# Fitting a nanobody to a DUF2764 protein

A tryptophan on one of the target's helices marks the site examined here, together with a neighboring acidic loop and a second helix bearing methionine and leucine. The target is a DUF2764 domain-containing protein from Fibrobacterota, and the binder is a 125-residue nanobody. All structures and outcomes were computed, so they reflect predicted interface quality and not measured affinity.

Target sequence: MSSPSYLMASLPMIELGDVPPLTLEEFRHRCIGMLDESELNALDALLAGEECDDEFVTAYQAHEIQMKNVSGRLRAAAWGPEVRFMERSFPGYDVTFAKMIQDAFAKSNPMEKELDIDKARFWLVDFLAGVGEGTVKHVYAYAIKLQICERWARLSESAGDAAVLSVINANDPAYAAQASQE

Starting nanobody: DVQLVESGGGLVQPGGSLRLSCAASGRTFSRYSMGWFRQAPGKEREFVVAIIRDGSTIDAVSLEGRFTISRDNAKNTVYLQINSLRPEDTAVYYCASTRIALLGLLRFPFVYDYWGQGTLVTVSS

Folding the sequences together gives this model.
């Protein structure tokens, strides 16, 4: 018998842009003994981006595929009516999710774009987890949030190195102009 | 919803010091990271210094440690201490806030959700 409510009650709060409160490895260790075998397999598939016969994993991967397809078409075509594909594919998300993705792709700075996409991912996993708290879907949502936070923590470390490089390249007009772009 | 109001700007002589204040409205000030930016006439807005909720800071290397940020959560206020003022420090100084707590990201203006109107610092030559 799984105990997702006990597990969720033991986990620290997490928000986009937080220092990760624990590693994914430590998080998975806490899931052992709290989730059953099928739930752990779904968690592993979710984090690996692999397919699994699980409602949450299937829905999340479908949205990831659609985001990837929209991003590729926008880069290739520059822009266009392809945005309506997302509106039709996600009736429950059409107002909020579609606008978040559209706003993200309107940004010129790649790091700002990725941050806005991850804001949309935080919203998406909360939506997929549904009402209530402490379900296995809420554990899956937490796992994705933690993965995103770990990625941003690594980017933050390399951004510190980029700040040093930015100072070194301050006399190069191409690099000096980048600080003003939003 | 957060409102930020800078104060403490003015005319100072080279070599002098100045302390700027940024008063924040809002109930969760202690959860915000705070940053200072500046914009000289005809130049782009540039990063000065930032602080996260645990007190850790990051500053622009080019400013040679002359700029120190601190915070007082009881007063909902962040401070910028500017030492050894130079004419090139003349700028409008802006306070900004974000819930992002990753120091390396705080150098980027797009990370910040709320901005003050700015306070002018003039260093006479």
């Amino acid at each position: 018998m799984s105990s997702p409510s006990y597990l969720m009650a033991s986990l620290p709060m997490i928000e986009l842009g937080d220092v990760p409160p624990l590693t994914l490895e430590e998080f998975r260790h806490r899931c052992i003994g709290m989730l059953d075998e099928s739930e752990l397999n779904a968690l592993d598939a979710l984090l690996a981006g692999e397919e699994c016969d699980d409602e949450f994993v299937t829905a999340y991967q479908a949205h990831e595929i659609q985001m990837k397809n929209v991003s590729g078409r926008l880069r290739a075509a520059a822009w266009g009516p392809e945005v309506r594909f997302m509106e039709r594919s996600f009736p429950g998300y059409d107002v909020t999710f579609a606008k978040m993705i559209q706003d993200a792709f309107a940004k010129s700075n790649p790091m700002e774009k990725e941050l806005d996409i991850d804001k949309a991912r935080f919203w998406l996993v909360d939506f997929l987890a549904g009402v209530g708290e402490g379900t296995v879907k809420h554990v899956y949502a937490y796992a994705i949030k933690l993965q995103i936070c770990e990625r941003w923590a690594r980017l933050s470390e390399s951004a510190g190195d980029a700040a040093v490089l930015s100072v070194i390249n301050a006399n190069d007009p191409a690099y000096a102009a980048q600080a003003s772009q939003e | 919803d957060v409102q930020l109001v800078e104060s403490g700007g003015g005319l100072v002589q080279p070599g002098g010091s100045l302390r700027l204040s940024c008063a924040a409205s809002g109930r969760t000030f202690s959860r915000y990271s705070m940053g200072w930016f500046r914009q000289a006439p005809g130049k782009e807005r540039e990063f000065v210094v930032a602080i996260i909720r645990d007190g850790s800071t990051i500053d622009a290397v080019s400013l040679e440690g002359r700029f120190t940020i601190s915070r007082d959560n009881a007063k909902n206020t962040v401070y910028l201490q500017i030492n050894s003022l130079r004419p090139e420090d003349t700028a409008v100084y802006y306070c900004a806030s974000t819930r992002i707590a990753l120091l390396g990201l705080l150098r980027f203006p797009f990370v910040y959700d709320y901005w003050g109107q700015g306070t002018l610092v003039t260093v006479s030559s």

Numbering is sequential along each chain, without an antibody numbering scheme. The nanobody initially bound in the model mainly through CDR3, its third complementarity-determining loop, where all substitutions lay unless noted. Each mutant was made from the running best and compared with it.

## 1. I100L

The binder's Ile100 rested against Gly17 in the target's acidic loop. In the computational screen, I100L was predicted to weaken binding greatly. Leucine still met Gly17, and the binder's Arg31 gained a salt bridge to the target's Glu15, so the contacts did not explain the loss.

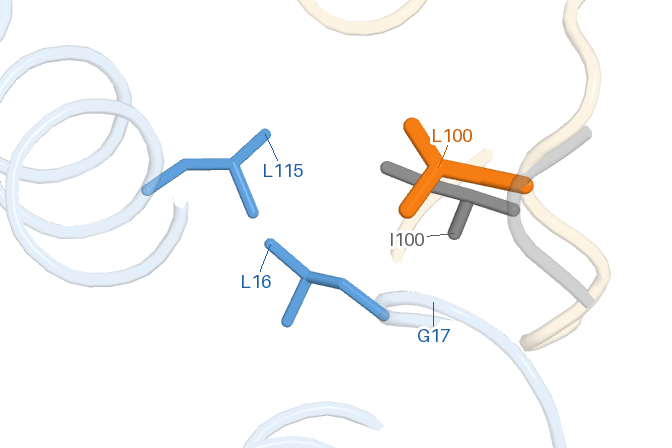
I100L beside target Leu16, Gly17 and Leu115, with the old side chain gray, the new one orange and target residues blue. Each close-up shows one of several predicted models, with close polar atoms joined by dashes; only those that persist from model to model count as bonds in the text.

## 2. L102F, G104D and R107G

Leu102 lay between the target's acidic loop and Trp152 helix, Gly104 made a backbone hydrogen bond to target Ser156, and Arg107 grazed target Ala159. L102F, G104D and R107G together appeared to impair modelled binding severely. No reliable pose emerged. Crowding by phenylalanine or repulsion between aspartate and the target's Glu157 could have contributed.

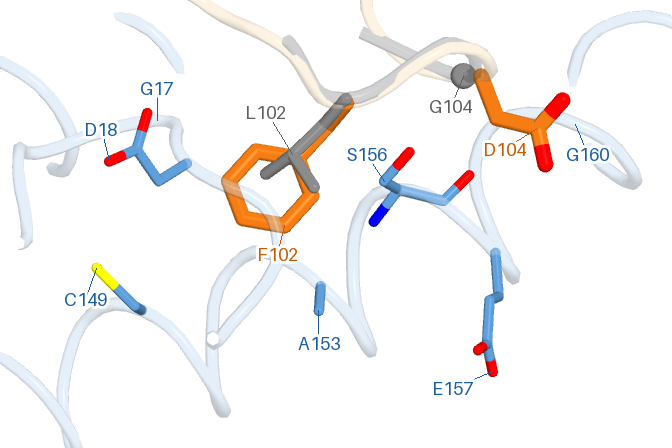
L102F and G104D laid onto the earlier pose, near target Gly17, Asp18, Ser156 and Glu157.

## 3. A101N, G104R and R107Q

Ala101 shared a backbone hydrogen bond with the target's Gly17, while Gly104 and Arg107 lay by target Ser156 and Ala159. With A101N, G104R and R107Q, the binder was predicted to bind more readily, and this mutant became the running best.

Asn101 kept the backbone bond, and Gln107 remained peripheral. Arg104 lay along the target's Ser156 and Glu157 and hydrogen-bonded to the latter's backbone. Covering this surface plausibly helped, although no substitution could be credited individually.

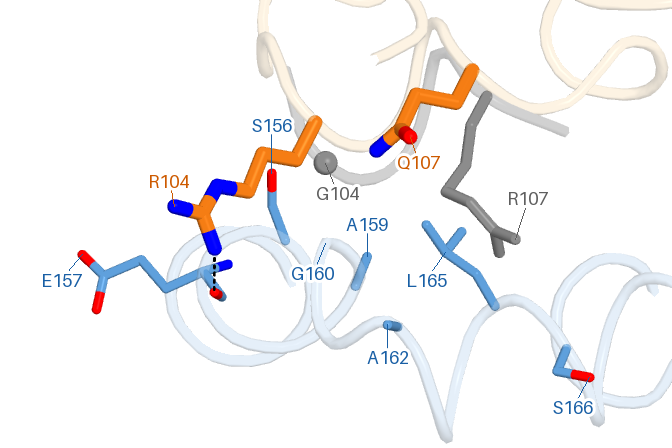
G104R and R107Q near target Ser156, Glu157, Ala159 and Gly160.

## 4. R104I, F108H and F110E

Arg104 covered the target's Ser156 and Glu157, Phe108 touched its Met111 and Ala159, and Phe110 met its Asn109, Met111, Glu112 and Leu115. R104I, F108H and F110E were together predicted to weaken binding greatly. The mutant could not be placed with confidence, perhaps because polar groups had replaced both phenyl rings against partly greasy surface.

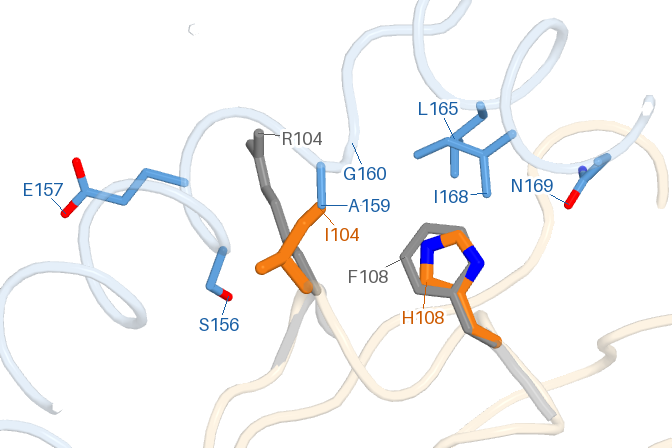
R104I and F108H laid onto the earlier pose, near target Ser156, Glu157, Ala159 and Leu165.

## 5. R104S

R104S alone shortened the side chain that reached the target's Ser156 and Glu157. It appeared to impair modelled binding. Serine bonded to the backbone of Ser156 and touched target Ala159, but lost Glu157. This suggested that a small polar residue covered too little of the helix end.

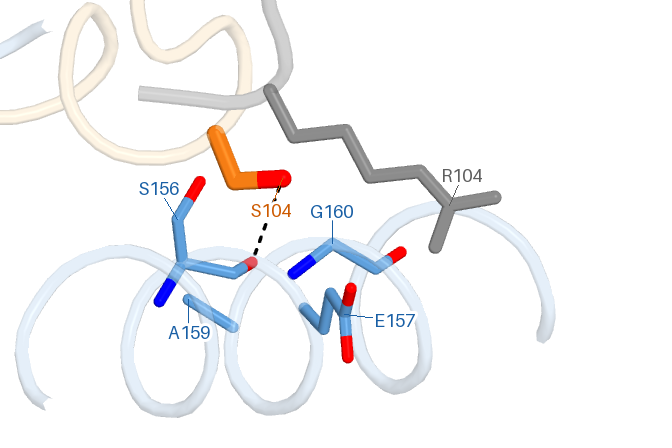
R104S beside target Ser156, Glu157, Ala159 and Gly160.

## 6. R31T, R99N and F110L

Arg31, in CDR1, brushed the target's Glu15, Arg99 formed a salt bridge with it, and Phe110 lay against the Met111 helix. Carrying R31T, R99N and F110L, the binder was expected to bind far less readily. Its position was uncertain. Losing positive charge near Glu15 and shrinking the side chain at 110 were both plausible causes.

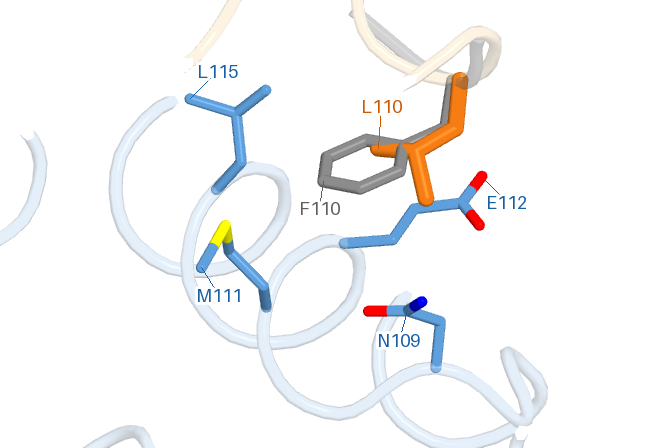
F110L laid onto the earlier pose, by target Asn109, Met111, Glu112 and Leu115.

## 7. R104N, L105G and Q107S

Leu105 sat against the target's Trp152 and Ser156, with Arg104 beside it and Gln107 skimming target Ala159 and Gly160. R104N, L105G and Q107S were predicted to weaken binding sharply. No dependable complex was found. Every side chain had shrunk, and glycine probably left the tryptophan without a hydrophobic partner.

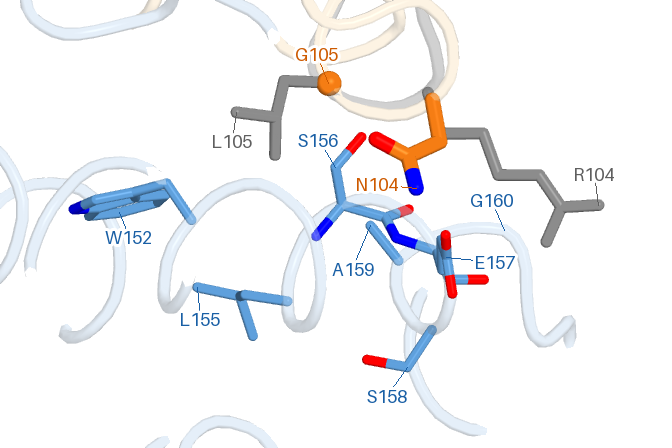
R104N and L105G laid onto the earlier pose, near target Trp152, Ser156 and Glu157.

## 8. L102T, L103Q and F110E

Leu102 touched the target's Gly17, Val19, Trp152, Ala153 and Ser156, Leu103 only grazed Ser156, and Phe110 met the Met111 helix. L102T, L103Q and F110E appeared to impair modelled binding severely. The pose was unresolved, possibly because separate hydrophobic contacts had been made polar at once.

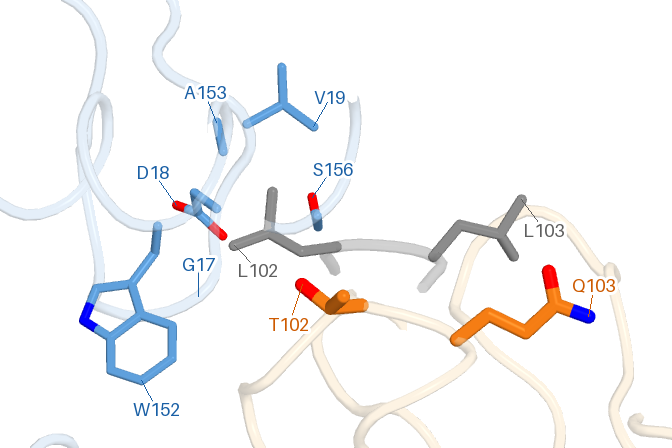
L102T and L103Q near target Gly17, Val19, Trp152 and Ser156.

## 9. I100L, F108I and F110M

Ile100 touched the target's Gly17, while Phe108 and Phe110 shared its Met111. With I100L, F108I and F110M, the binder was predicted to bind far less readily. No trustworthy pose remained, although all the replacements were hydrophobic. I100L had been damaging alone, so this did not establish a need for aromatic rings.

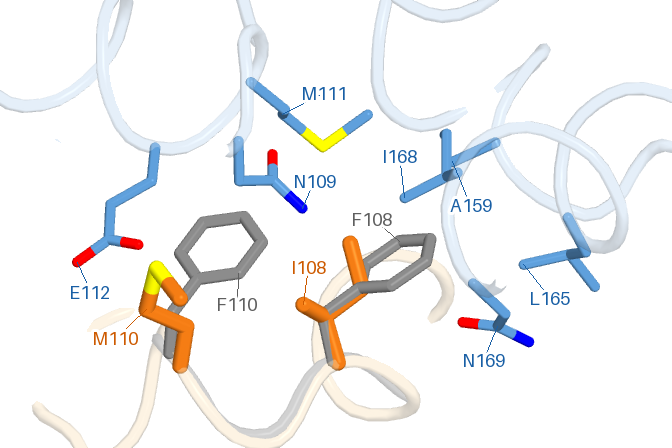
F110M and F108I laid onto the earlier pose, near target Asn109, Met111, Glu112 and Ala159.

## 10. Q107M

Gln107 made only glancing contact with the target's Ala159 and Gly160. Q107M was predicted to leave binding about unchanged. Methionine settled against Gly160, and the binder's Arg104 gained contact with Ala159, but these additions at the rim apparently mattered little. The running best kept glutamine.

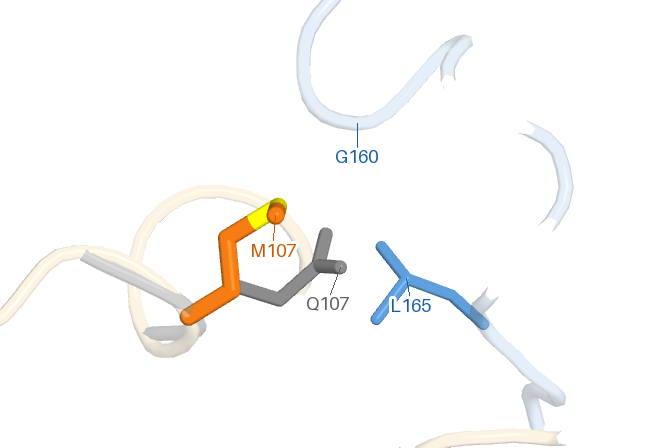
Q107M near target Gly160 and Leu165, with the old binder laid onto the new pose.

## 11. L105V

L105V shortened the leucine lying against the target's Trp152 and Ser156. It appeared to impair modelled binding greatly. Valine retained Ser156 but no longer reached Trp152, and the binder's Leu102 lost target Ala153. Leucine's extra carbon probably supplied the reach needed to meet the indole ring.

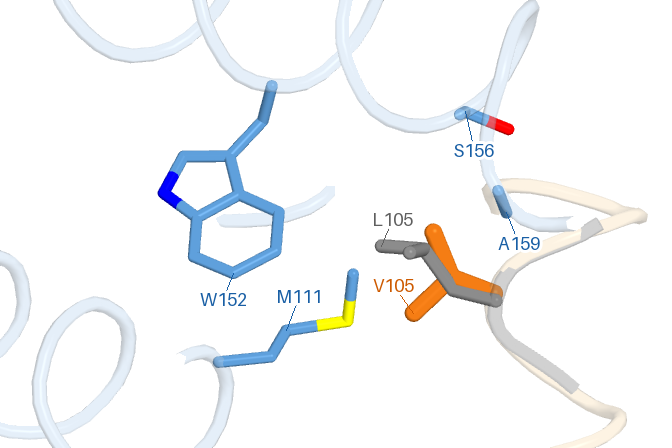
L105V near target Met111, Trp152, Ser156 and Ala159.

## 12. F110E

Phe110 spanned the target's Asn109, Met111, Glu112 and Leu115. With F110E alone, the binder was expected to bind far less readily. Glutamate hydrogen-bonded to Asn109 but lost Met111 and Leu115, and the binder's Ile100 left target Gly17. The new bond apparently could not repay lost hydrophobic contact and a negative charge beside Glu112.

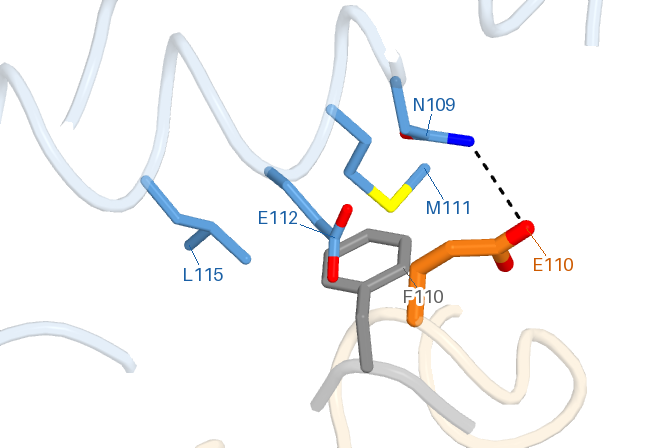
F110E beside target Asn109, Met111, Glu112 and Leu115.

## 13. R99S, L102F and F108E

Arg99 paired with the target's Glu15, Leu102 lay between its acidic loop and Trp152, and Phe108 touched its Met111 and Ala159. R99S, L102F and F108E were predicted to weaken binding greatly. The model gave no credible placement. A lost salt bridge, added bulk and a charge against nonpolar surface could each have been responsible.

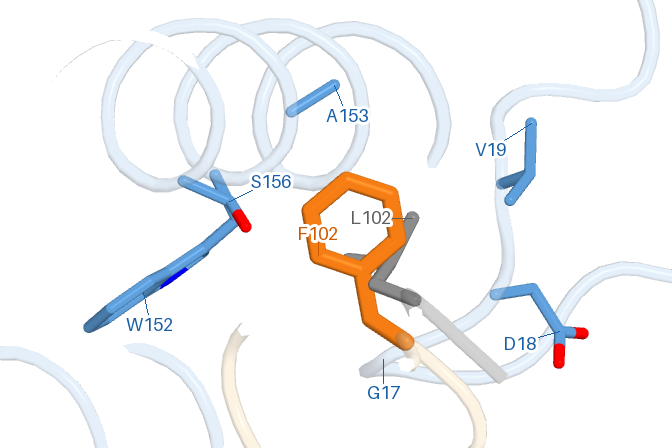
L102F among target Gly17, Asp18, Val19, Trp152, Ala153 and Ser156.

## 14. N101W

Asn101 held the target's Gly17 through a backbone hydrogen bond. N101W appeared to impair modelled binding severely. Tryptophan kept that bond and hydrogen-bonded to target Asp18, which the binder's Leu102 now also touched. However, Arg53 in the binder's CDR2 lost its salt bridge to Asp18. The bulky ring may have displaced a more valuable partner.

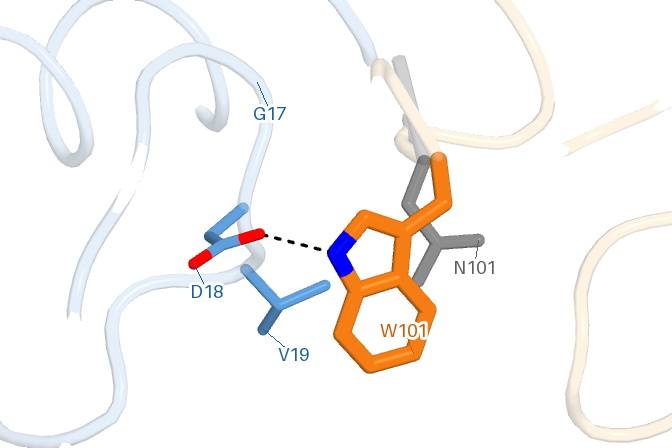
N101W beside target Gly17, Asp18 and Val19.

## 15. L105F

L105F enlarged the residue facing the target's Trp152 and Ser156. The binder was now predicted to bind far less readily. Phenylalanine kept both contacts and added target Met111, Leu155 and Val164, and the binder gained contacts with Glu15, Asp18 and Leu115. Yet its Arg104 no longer lay against Ser156 and Glu157, and its Phe108 lost Ala159. With the valine result, this suggested a space sized for leucine, where a ring dislodged its neighbors.

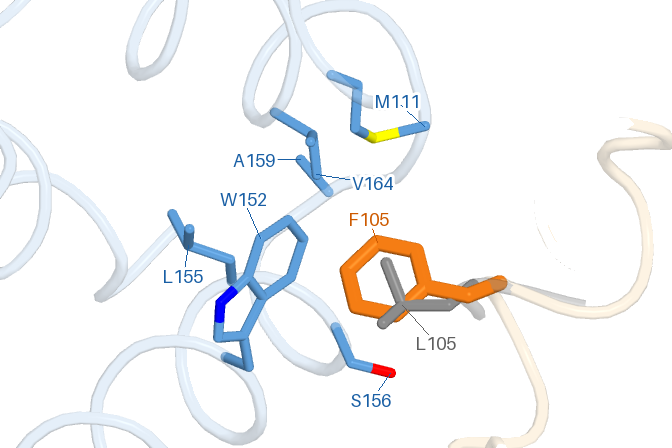
L105F among target Met111, Trp152, Leu155, Ser156 and Val164.

## 16. R31Q, L103Y and Q107L

Arg31 of CDR1, Leu103 and Gln107 lightly touched the target's Glu15, Ser156 and Ala159–Gly160, respectively. R31Q, L103Y and Q107L were predicted to weaken binding. Gln31 had no steady partner, Tyr103 met target Val167, and Leu107 met Gly160. The pose shifted, giving the binder's Thr57 a backbone bond to target Ile168 and its Val61 contacts with Val164 and Leu165. These gains left the decline unexplained.

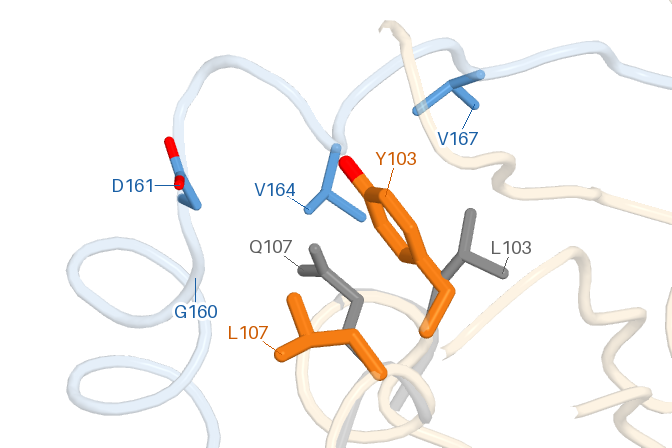
Q107L and L103Y near target Gly160 and Val167, with the old binder laid onto the new pose.

## 17. R53Y, I100L and L102R

Arg53 of CDR2 formed a salt bridge with the target's Asp18, Ile100 touched its Gly17, and Leu102 lay between its Val19 and Trp152. R53Y, I100L and L102R appeared to impair modelled binding greatly. No pose was convincing. Besides including I100L, this mutant removed an ion pair and put charge at a largely nonpolar spot, so the cause was ambiguous.

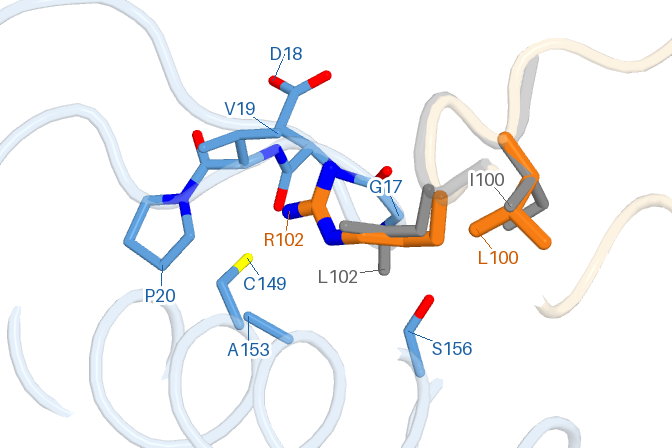
L102R and I100L laid onto the earlier pose, near target Gly17, Asp18, Val19 and Ala153.

## 18. R104Y

Arg104 lay along the target's Ser156 and Glu157, bonding to the latter's backbone. With R104Y, the binder was predicted to bind more readily, and this mutant became the running best.

Tyr104 made a backbone hydrogen bond to Ser156 and covered Ser156, Glu157, Ala159, Gly160 and Val167. The pose shifted toward the target's strand: the binder's framework Phe47 met Leu165, while Ser56 and Thr57 in CDR2 bonded to the backbones of Ala170 and Ile168. Since tyrosine surpassed arginine and serine fell below it, broad coverage probably mattered more than positive charge.

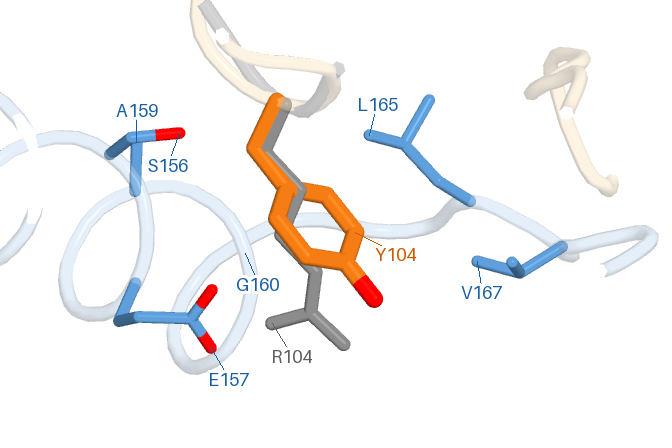
R104Y near target Ser156, Glu157, Gly160 and Val167, with the old binder laid onto the new pose.

## The final design

Mutant 18 was the best overall. It carried A101N, G104Y and R107Q relative to the start, with better predicted binding and a confidently modelled interface.

Final nanobody: DVQLVESGGGLVQPGGSLRLSCAASGRTFSRYSMGWFRQAPGKEREFVVAIIRDGSTIDAVSLEGRFTISRDNAKNTVYLQINSLRPEDTAVYYCASTRINLLYLLQFPFVYDYWGQGTLVTVSS

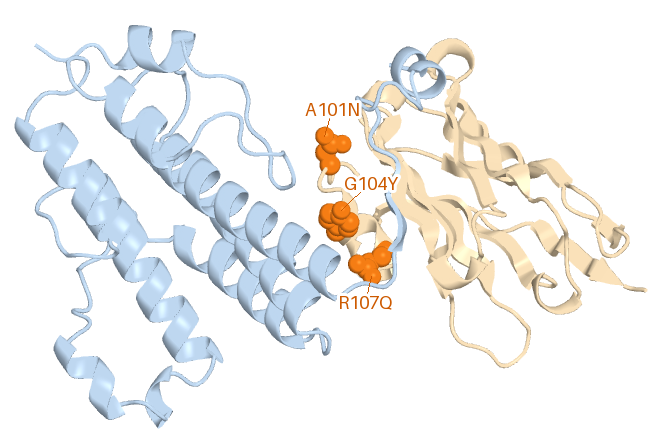
The final complex, with the target pale blue, the binder pale orange and side chains differing from the start as orange spheres.

## What the target wants

The predictions favored a hydrophobic CDR3 of closely matched shape. Single substitutions supported isoleucine at binder position 100 against the target's Gly17, leucine at 105 against Trp152, phenylalanine at 110 against the Met111 helix, and a broad tyrosine at 104 beyond Ser156. Leu102 and Phe108 also made central contacts, but were changed only in combinations. Position 107 accepted either glutamine or methionine.

Around this core, the final model paired the binder's Arg31 and Arg99 with the target's Glu15, Arg53 with Asp18, and Asp113 with Lys119. Backbone bonds joined binder residues 57, 59 and 61 to target Ile168, Ser166 and Val164, and residue 101 to Gly17.

The predictions disfavored leucine at 100, tryptophan's bulk at 101, serine at 104, valine or phenylalanine at 105, and negative charge at 110. They favored adding contacts while preserving the hydrophobic core and the salt bridges to the acidic loop.